Binding a phage NinX protein with a helical minibinder

The target is a NinX family phage protein from Pantoea, or possibly one domain of it. Its site combines strands and loops, with an acidic stretch beside a cluster of aromatic side chains.

Target sequence: MNKEGVMRNIAVKTDELTGAALDWAVADAIGLPKPKQVDGDGVWHRWYQPVLSNGEPWGSEECFHPSTDWSQCGPLINRFKVMVDHDFEDYSTPKEPCYAESNYYWAIGETELIAICRTIVKRHFGESVNVPAELVETA

Starting binder, 80 residues: SRERVTKRVSRALKRLRGLIYDPDRPPSESVEIVSLTIDELEGMFDAVTDPTEREIIEAALEFARPLREYFRAKVEAERQ

Backbone model:
Amino acid sequence: MNKEGVMRNIAVKTDELTGAALDWAVADAIGLPKPKQVDGDGVWHRWYQPVLSNGEPWGSEECFHPSTDWSQCGPLINRFKVMVDHDFEDYSTPKEPCYAESNYYWAIGETELIAICRTIVKRHFGESVNVPAELVETA
Amino acid sequence: SRERVTKRVSRALKRLRGLIYDPDRPPSESVEIVSLTIDELEGMFDAVTDPTEREIIEAALEFARPLREYFRAKVEAERQ
Repeated sequence: MNKEGVMRNIAVKTDELTGAALDWAVADAIGLPKPKQVDGDGVWHRWYQPVLSNGEPWGSEECFHPSTDWSQCGPLINRFKVMVDHDFEDYSTPKEPCYAESNYYWAIGETELIAICRTIVKRHFGESVNVPAELVETA
Repeated sequence: SRERVTKRVSRALKRLRGLIYDPDRPPSESVEIVSLTIDELEGMFDAVTDPTEREIIEAALEFARPLREYFRAKVEAERQ
């Protein structure tokens, strides 16, 4: 019998975070509320409420996935003054060519979004962060 | 490549210089950032084989390691 609704965390290296685990860690870094129970699909998700510039709620809550959604990641760039750059020149592409830096912490990633999100997590939690174990093992 | 190594070392050195000119940052945070930078540089040194690239990385390490000790001393002084 699964213990439904019990969040079990594991420590993950920030530089290795991807996908749902990375998105979860970013949600923690920016202070989104933690869910009290798993969603209807049995998986822990983070939700955020889009707001207008005056702080008023706009529309419905959305699933938070800034590591794959520029519309969610873009505002974080300005909020955390993230610098984005690339490690390679024209003739070859390393597996993680993208670089991001904020408040003297930095990370690399396969995409700009991954590098930005890892950097935000690292400046808040350092080299390691606790995330729900199921978000790491579901690949 | 030489260009990738040079760029990463340049960013690391710029970061370390920025810490020197940031007197309001808690020195324990500066120790952490320098330590992460040393880990990056050491990982790069272990991964490259070109002698010129290794010299570039080692020169940066020769700067970073004493800087870490400088900030460690500041942490110790603040504990008193």

None of these binders was made or assayed; all structures and binding effects are predictions. Residues numbered up to 80 below are the binder's, and higher numbers are the target's.

Initially, the binder's first helix presents basic side chains to the target's Asp85, Asp87 and Tyr99, while its second helix lies against Tyr104, Tyr105 and Trp106. Each mutant is built from and compared with the parent, the best design up to that point.

Mutant 1. What does R11H/G18D/R25D/I33V do to the starting design? Result: The calculation strongly disfavors it and finds no reliable binding pose. In the parent, Arg11 of helix 1 forms salt bridges with Asp85 and Asp87, while Gly18, Arg25 and Ile33 lie around Tyr104. A shorter, mostly neutral histidine probably cannot keep those bridges, and extra aspartates may suit an acidic site poorly, though no substitution is isolated.

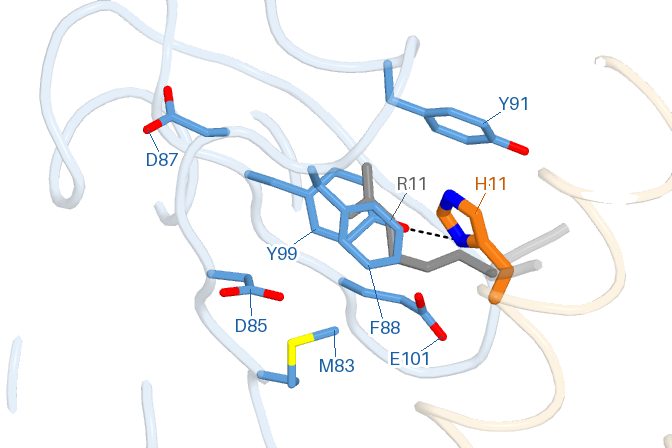
R11H near the target's Asp85, Asp87 and Tyr99, with the old side chain gray, the new one orange and target residues blue. In every panel, a dashed line is a polar contact in that particular model; only those that persist from model to model count as bonds in the text.

Mutant 2. How does T37W/E40V, in helix 2, fare? Result: It is expected to hurt badly, leaving the binder's placement uncertain. Glu40 rests against the target's Trp106, which Thr37 only grazes. Tryptophan may crowd that ring, or the short, branched valine may be a poor replacement for glutamate.

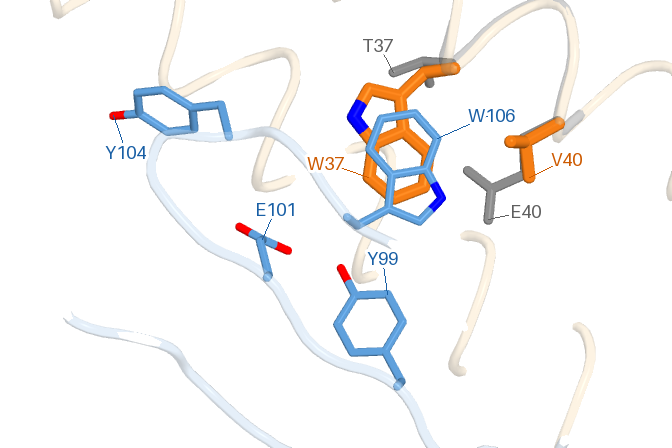
T37W/E40V laid onto the parent's pose, near the target's Tyr104 and Trp106.

Mutant 3. What follows from G18N/E40M? Result: This pair is heavily disfavored, with no dependable complex. Gly18 in helix 1 sits at the edge of Tyr104, where there may be little room for a side chain. Methionine could in principle cover Trp106, but lacks the charge of Glu40. Either change could be responsible.

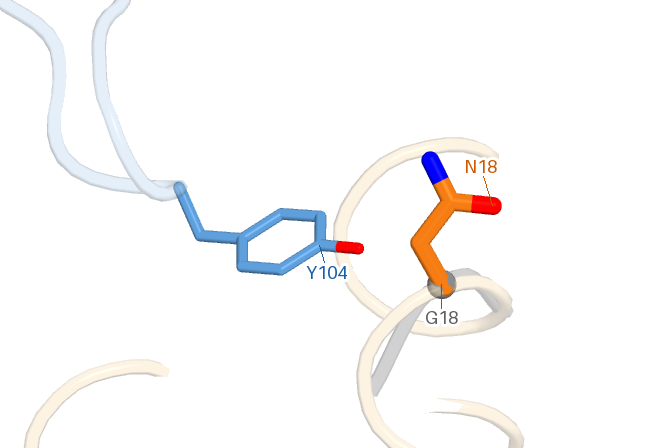
G18N laid onto the parent's pose beside the target's Tyr104.

Mutant 4. What is the effect of E32H/E69D? Result: The calculation strongly favors it, and it becomes the parent. Glu32 in helix 2 touched and hydrogen-bonded to Tyr105; His32 bonds to Glu127 instead. Glu29 takes over the bond to Tyr105, the Gly18 backbone bonds to Tyr104, and Arg4 meets Pro94. Replacing an acid with a hydrogen-bond donor near Glu127 is a plausible explanation. Position 69 in helix 3 makes no lasting target contact, but its share cannot be separated.

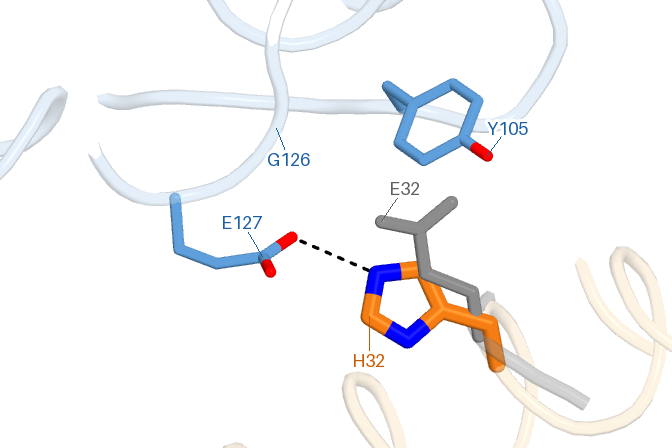
E32H with the target's Tyr105, Gly126 and Glu127.

Mutant 5. How does R8Q/R15K compare with this new parent? Result: It is expected to hurt greatly, and no clear pose emerges. Arg8 lies against Asp87. Arg15 hydrogen-bonds to Tyr99, pairs with Glu101 and leans on Tyr104 and Trp106. Lysine keeps the charge but lacks the flat guanidinium group that likely serves these partners together. Losing the charge at position 8 may also matter.

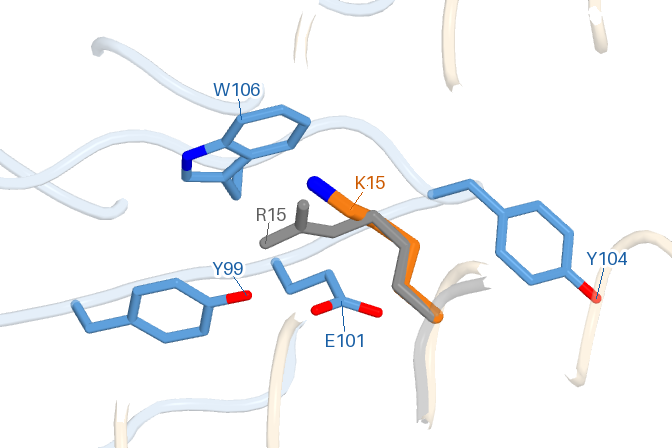
R15K placed on the parent's pose among the target's Tyr99, Glu101, Tyr104 and Trp106.

Mutant 6. What about R15L alone? Result: Leucine is strongly disfavored, and the binder cannot be placed reliably. Although it can sit against aromatic rings, leucine offers neither a hydrogen bond to Tyr99 nor a salt bridge to Glu101. This single substitution suggests that hydrophobic contact is not enough at position 15.

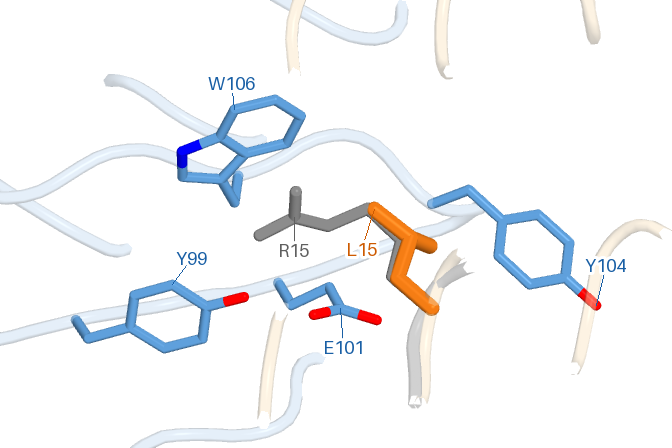
R15L placed on the parent's pose, with the target's Tyr99, Glu101 and Trp106.

Mutant 7. Where does E3L/R8P/I33M/L36E leave the design? Result: The calculation sharply disfavors it and settles on no trustworthy pose. Glu3 has no steady partner, but proline at position 8 may distort helix 1 beside Asp87. In helix 2, methionine reshapes the contact with Tyr104 and Tyr105, while glutamate puts an acid where Leu36 met Tyr105, Trp106 and Glu127. Several causes are plausible.

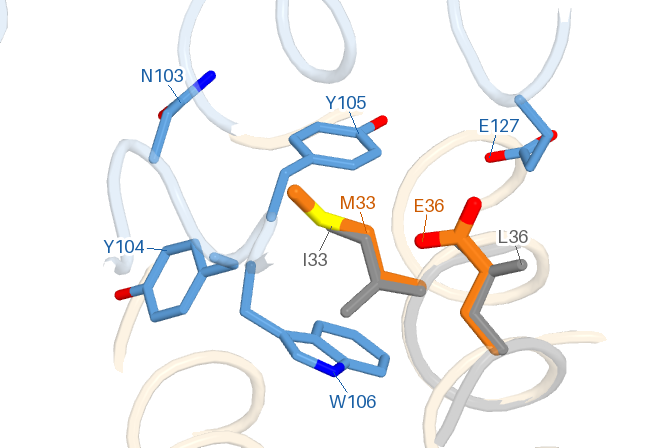
I33M/L36E overlaid on the parent's pose near the target's Tyr104, Tyr105, Trp106 and Glu127.

Mutant 8. What happens with R8S/H32V? Result: These substitutions are expected to hurt severely, and the bound arrangement becomes uncertain. Serine may fall short of Asp87. Valine cannot make the His32 hydrogen bond to Glu127, and it also tends to be less comfortable in a helix.

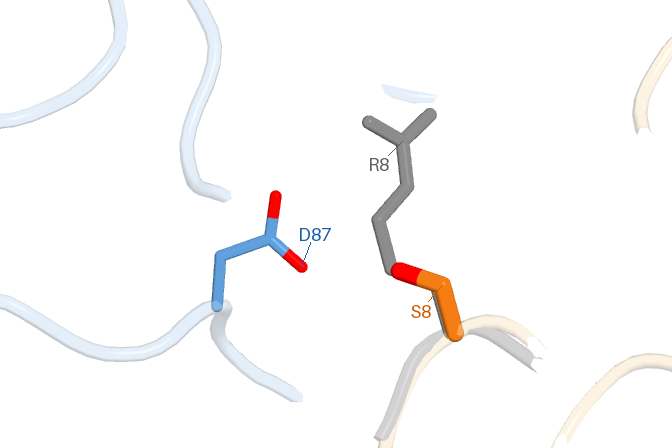
R8S overlaid on the parent's pose beside the target's Asp87.

Mutant 9. How does helix 1 respond to R15Y/L19G? Result: The mutant is strongly disfavored and lacks a convincing pose. Tyrosine brings a ring to the aromatic cluster but cannot replace the salt bridge to Glu101. Glycine removes the side chain that rested on Tyr104 and may loosen the helix.

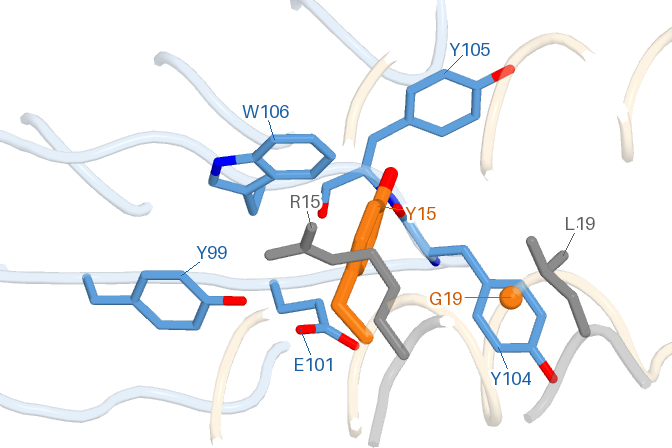
R15Y/L19G on the parent's pose, with the target's Tyr99, Glu101, Tyr104 and Trp106.

Mutant 10. What does E3A/R11Q do? Result: It is expected to hurt a great deal, with no secure placement on the target. Glu3 has no steady contact, whereas Arg11 bridges to Asp85 and Asp87 and touches Tyr99. Losing that positive charge is the likelier cause, consistent with mutant 1, although neither mutant changes position 11 alone.

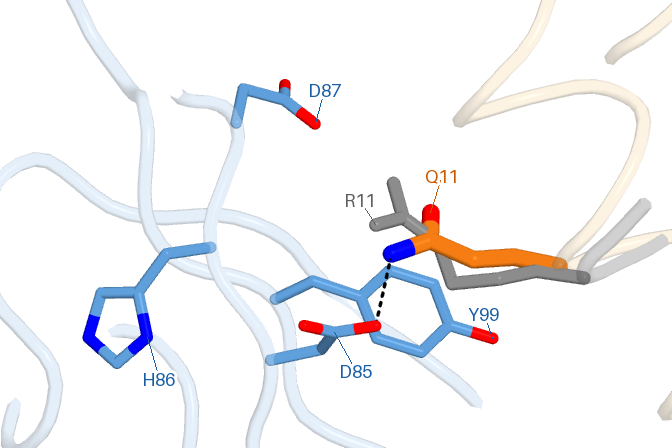
R11Q with the target's Asp85, His86, Asp87 and Tyr99.

Mutant 11. How does R25I/I33F fare? Result: It is disfavored, though the modelled complex persists. In the loop, Ile25 keeps contact with Tyr104 but gives up the hydrogen bond to Asn103. Phe33 still meets Tyr104 and Tyr105. Asp22 gains a bond to Tyr104, but Glu29 loses its bond to Tyr105, and Arg15 leaves Tyr104 and merely touches Glu101 instead of forming a salt bridge. The larger ring may be shifting the interface.

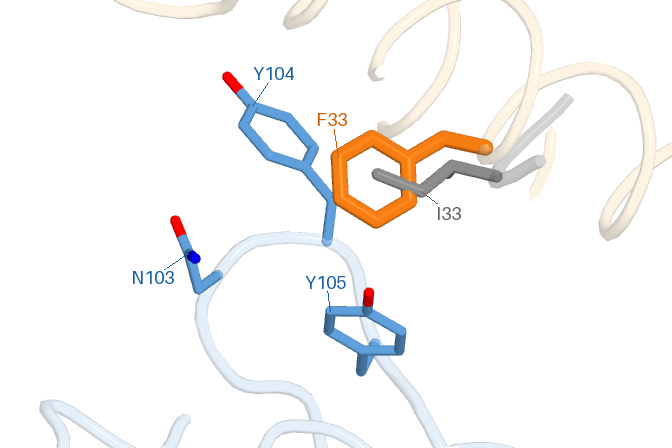
I33F with the target's Asn103, Tyr104 and Tyr105.

Mutant 12. What comes of K7N/R15W? Result: The calculation heavily disfavors the pair and leaves the pose unresolved. Lys7 in helix 1 forms a salt bridge with Asp85 and a hydrogen bond to the His86 backbone; asparagine is shorter and uncharged. Tryptophan, like the other replacements at position 15, lacks arginine's combination of charge and a flat hydrogen-bonding tip.

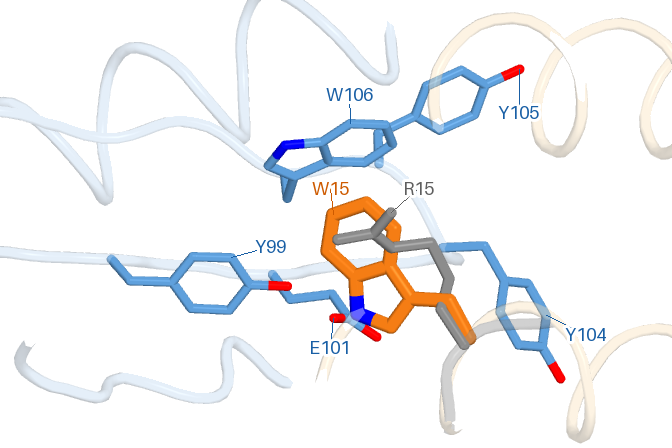
R15W set onto the parent's pose among the target's Tyr99, Glu101, Tyr104 and Trp106.

Mutant 13. What is the effect of E40L by itself? Result: It is expected to hurt greatly, and no reliable complex remains. Glu40 simply rests on Trp106, a job leucine might seem suited to, so the contacts do not explain the loss. Since the valine and methionine mutants also fared badly, a polar or charged tip may matter here.

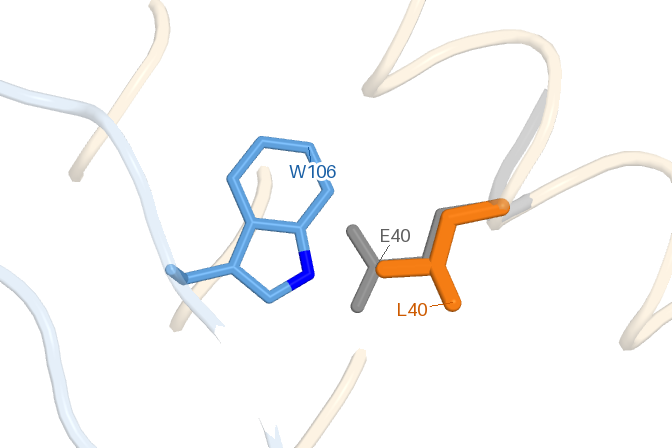
E40L set onto the parent's pose beside the target's Trp106.

Mutant 14. How does S1N/K7E/E29A/E40Y compare? Result: It is strongly disfavored, with no well-defined pose. Ser1 has no steady contact, but Glu7 would face its own charge at Asp85. Alanine cannot keep the Glu29 bond to Tyr105, and tyrosine adds bulk beside Trp106. Charge repulsion is one likely cause among several.

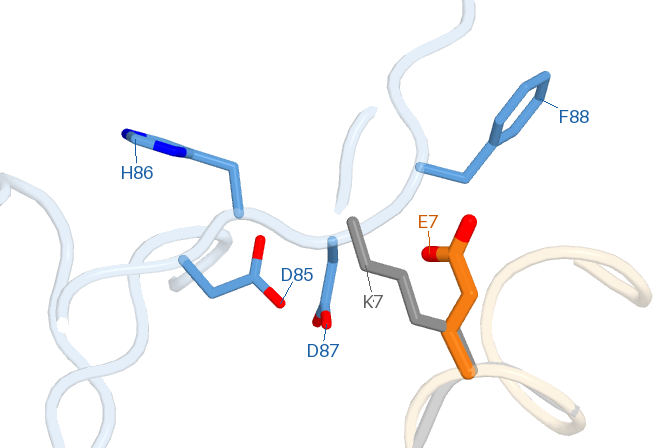
K7E laid onto the parent's pose near the target's Asp85, His86 and Asp87.

Mutant 15. What does R17I, in helix 1, do? Result: Isoleucine is favored by the calculation, and this mutant becomes the parent. Neither side chain makes a lasting target contact, so the interface offers no direct explanation. An effect on the binder's own fold or overall charge is possible.

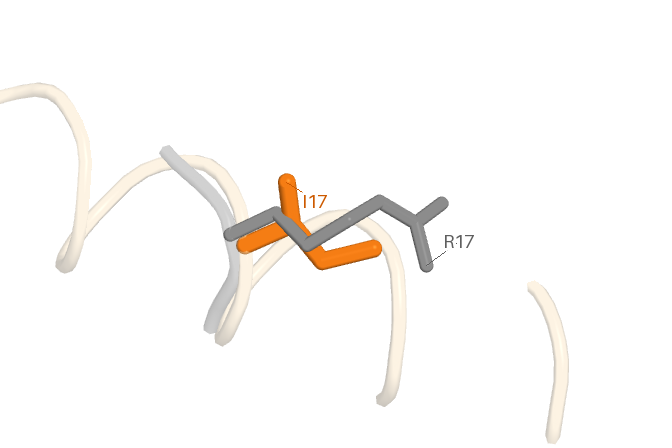
R17I, with no target residue near enough to draw.

Mutant 16. What follows from R15L/L19R/D22Q/I33L? Result: The set is expected to hurt badly and yields no credible pose. All the replaced residues border Tyr104, the loop's Asp22 only lightly. R15L was already damaging alone, and the other changes, including a new arginine a helical turn away, do not rescue it.

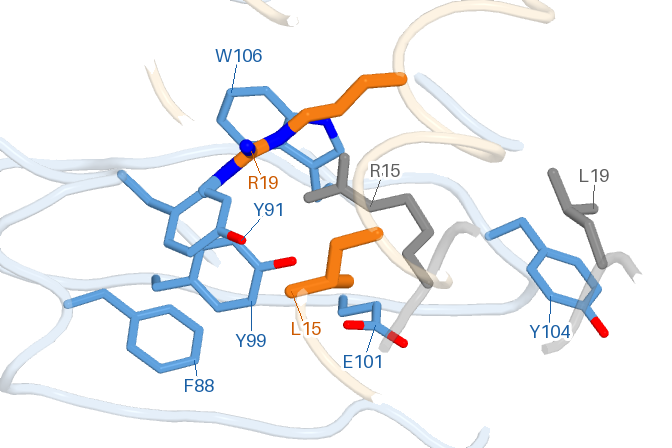
R15L/L19R with the target's Tyr99, Glu101, Tyr104 and Trp106.

Mutant 17. What happens with G43E/I57V? Result: The calculation is essentially indifferent, and the parent is kept. Neither position 43 in helix 2 nor position 57 in helix 3 steadily touches the target before or after, which fits the lack of change.

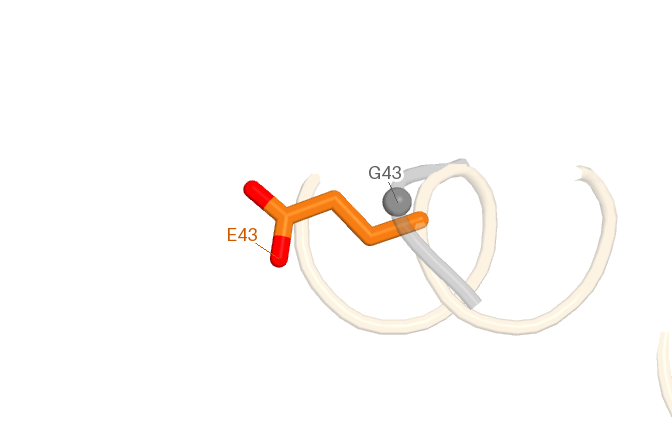
G43E, with no target residue within drawing range.

Mutant 18. How does R4L/H32V/I33Y/L36W fare? Result: It is sharply disfavored, and the binder finds no dependable position. Leucine removes a positive charge near Asp87, and valine again forfeits the bond to Glu127. Large rings at positions 33 and 36 may overfill the space against Tyr104, Tyr105 and Trp106.

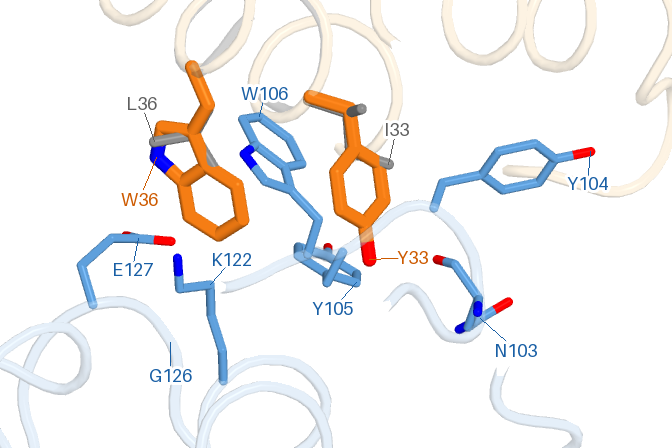
I33Y/L36W placed on the parent's pose near the target's Tyr104, Tyr105, Trp106 and Glu127.

Mutant 19. What is the effect of R8K/R25M/K74R/V75A? Result: It is expected to help and is carried forward. Lys8 still touches Asp87, though without the salt bridge Arg8 makes in this parent. Met25 stays on Tyr104 but loses the bond to Asn103. Asp22 gains a bond to Tyr104, Arg15 adds close contact with Glu101, and Arg11 shifts its packing from Asp85 to Met83 while keeping its salt bridges. Positions 74 and 75 in helix 3 have no steady target contact. Unlike mutant 11, this one preserves the Arg15 salt bridge, which may matter, but no single substitution can take the credit.

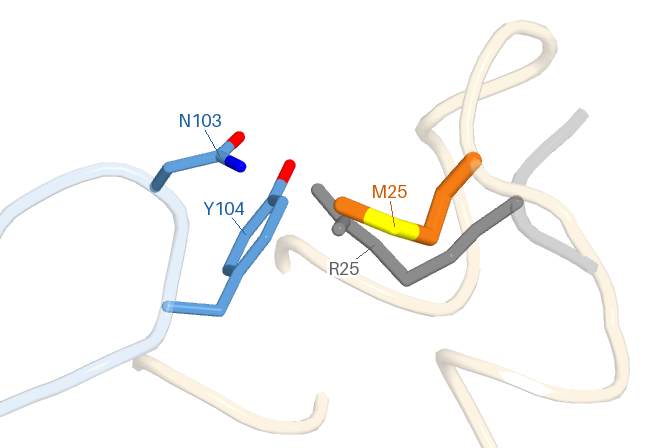
R25M with the target's Asn103 and Tyr104.

The best design overall is mutant 19, which carries R8K/R17I/R25M/E32H/E69D/K74R/V75A. The calculation strongly favors it over the start and predicts its interface with confidence.

Final sequence: SRERVTKKVSRALKRLIGLIYDPDMPPSESVHIVSLTIDELEGMFDAVTDPTEREIIEAALEFARPLRDYFRARAEAERQ

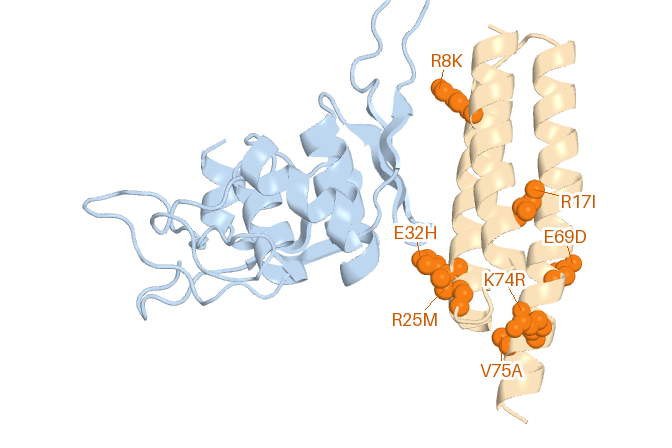
The final complex, with the target pale blue, the binder pale orange and side chains that differ from the start as orange spheres.

Against this target, the predictions favor a basic face on helix 1. Lys7 and Arg11 meet the acidic stretch at Asp85 and Asp87, supported by Lys8 and by Arg4, which pairs with Glu89 in the final model. Position 15 is best left as arginine, linking Glu101 and Tyr99 to the aromatic cluster.

Around Tyr104, Tyr105 and Trp106, they favor medium-sized hydrophobic side chains: Leu19, Met25, Ile33 and Leu36. Hydrogen bonds edge this patch, from the Gly18 backbone and Asp22 to Tyr104, from Glu29 to Tyr105, and from His32 to Glu127. The bond to Asn103 appears dispensable, while glutamate remains preferred at position 40.

The clearest things to avoid, each shown by a single substitution, are leucine at position 15 and leucine at position 40. With less certainty, the combined mutants argue against removing the positive charge at 7 or 11, and against proline in helix 1, valine at 32, aromatic rings at 33 or 36, an acid at 36, and other hydrophobic residues at 40.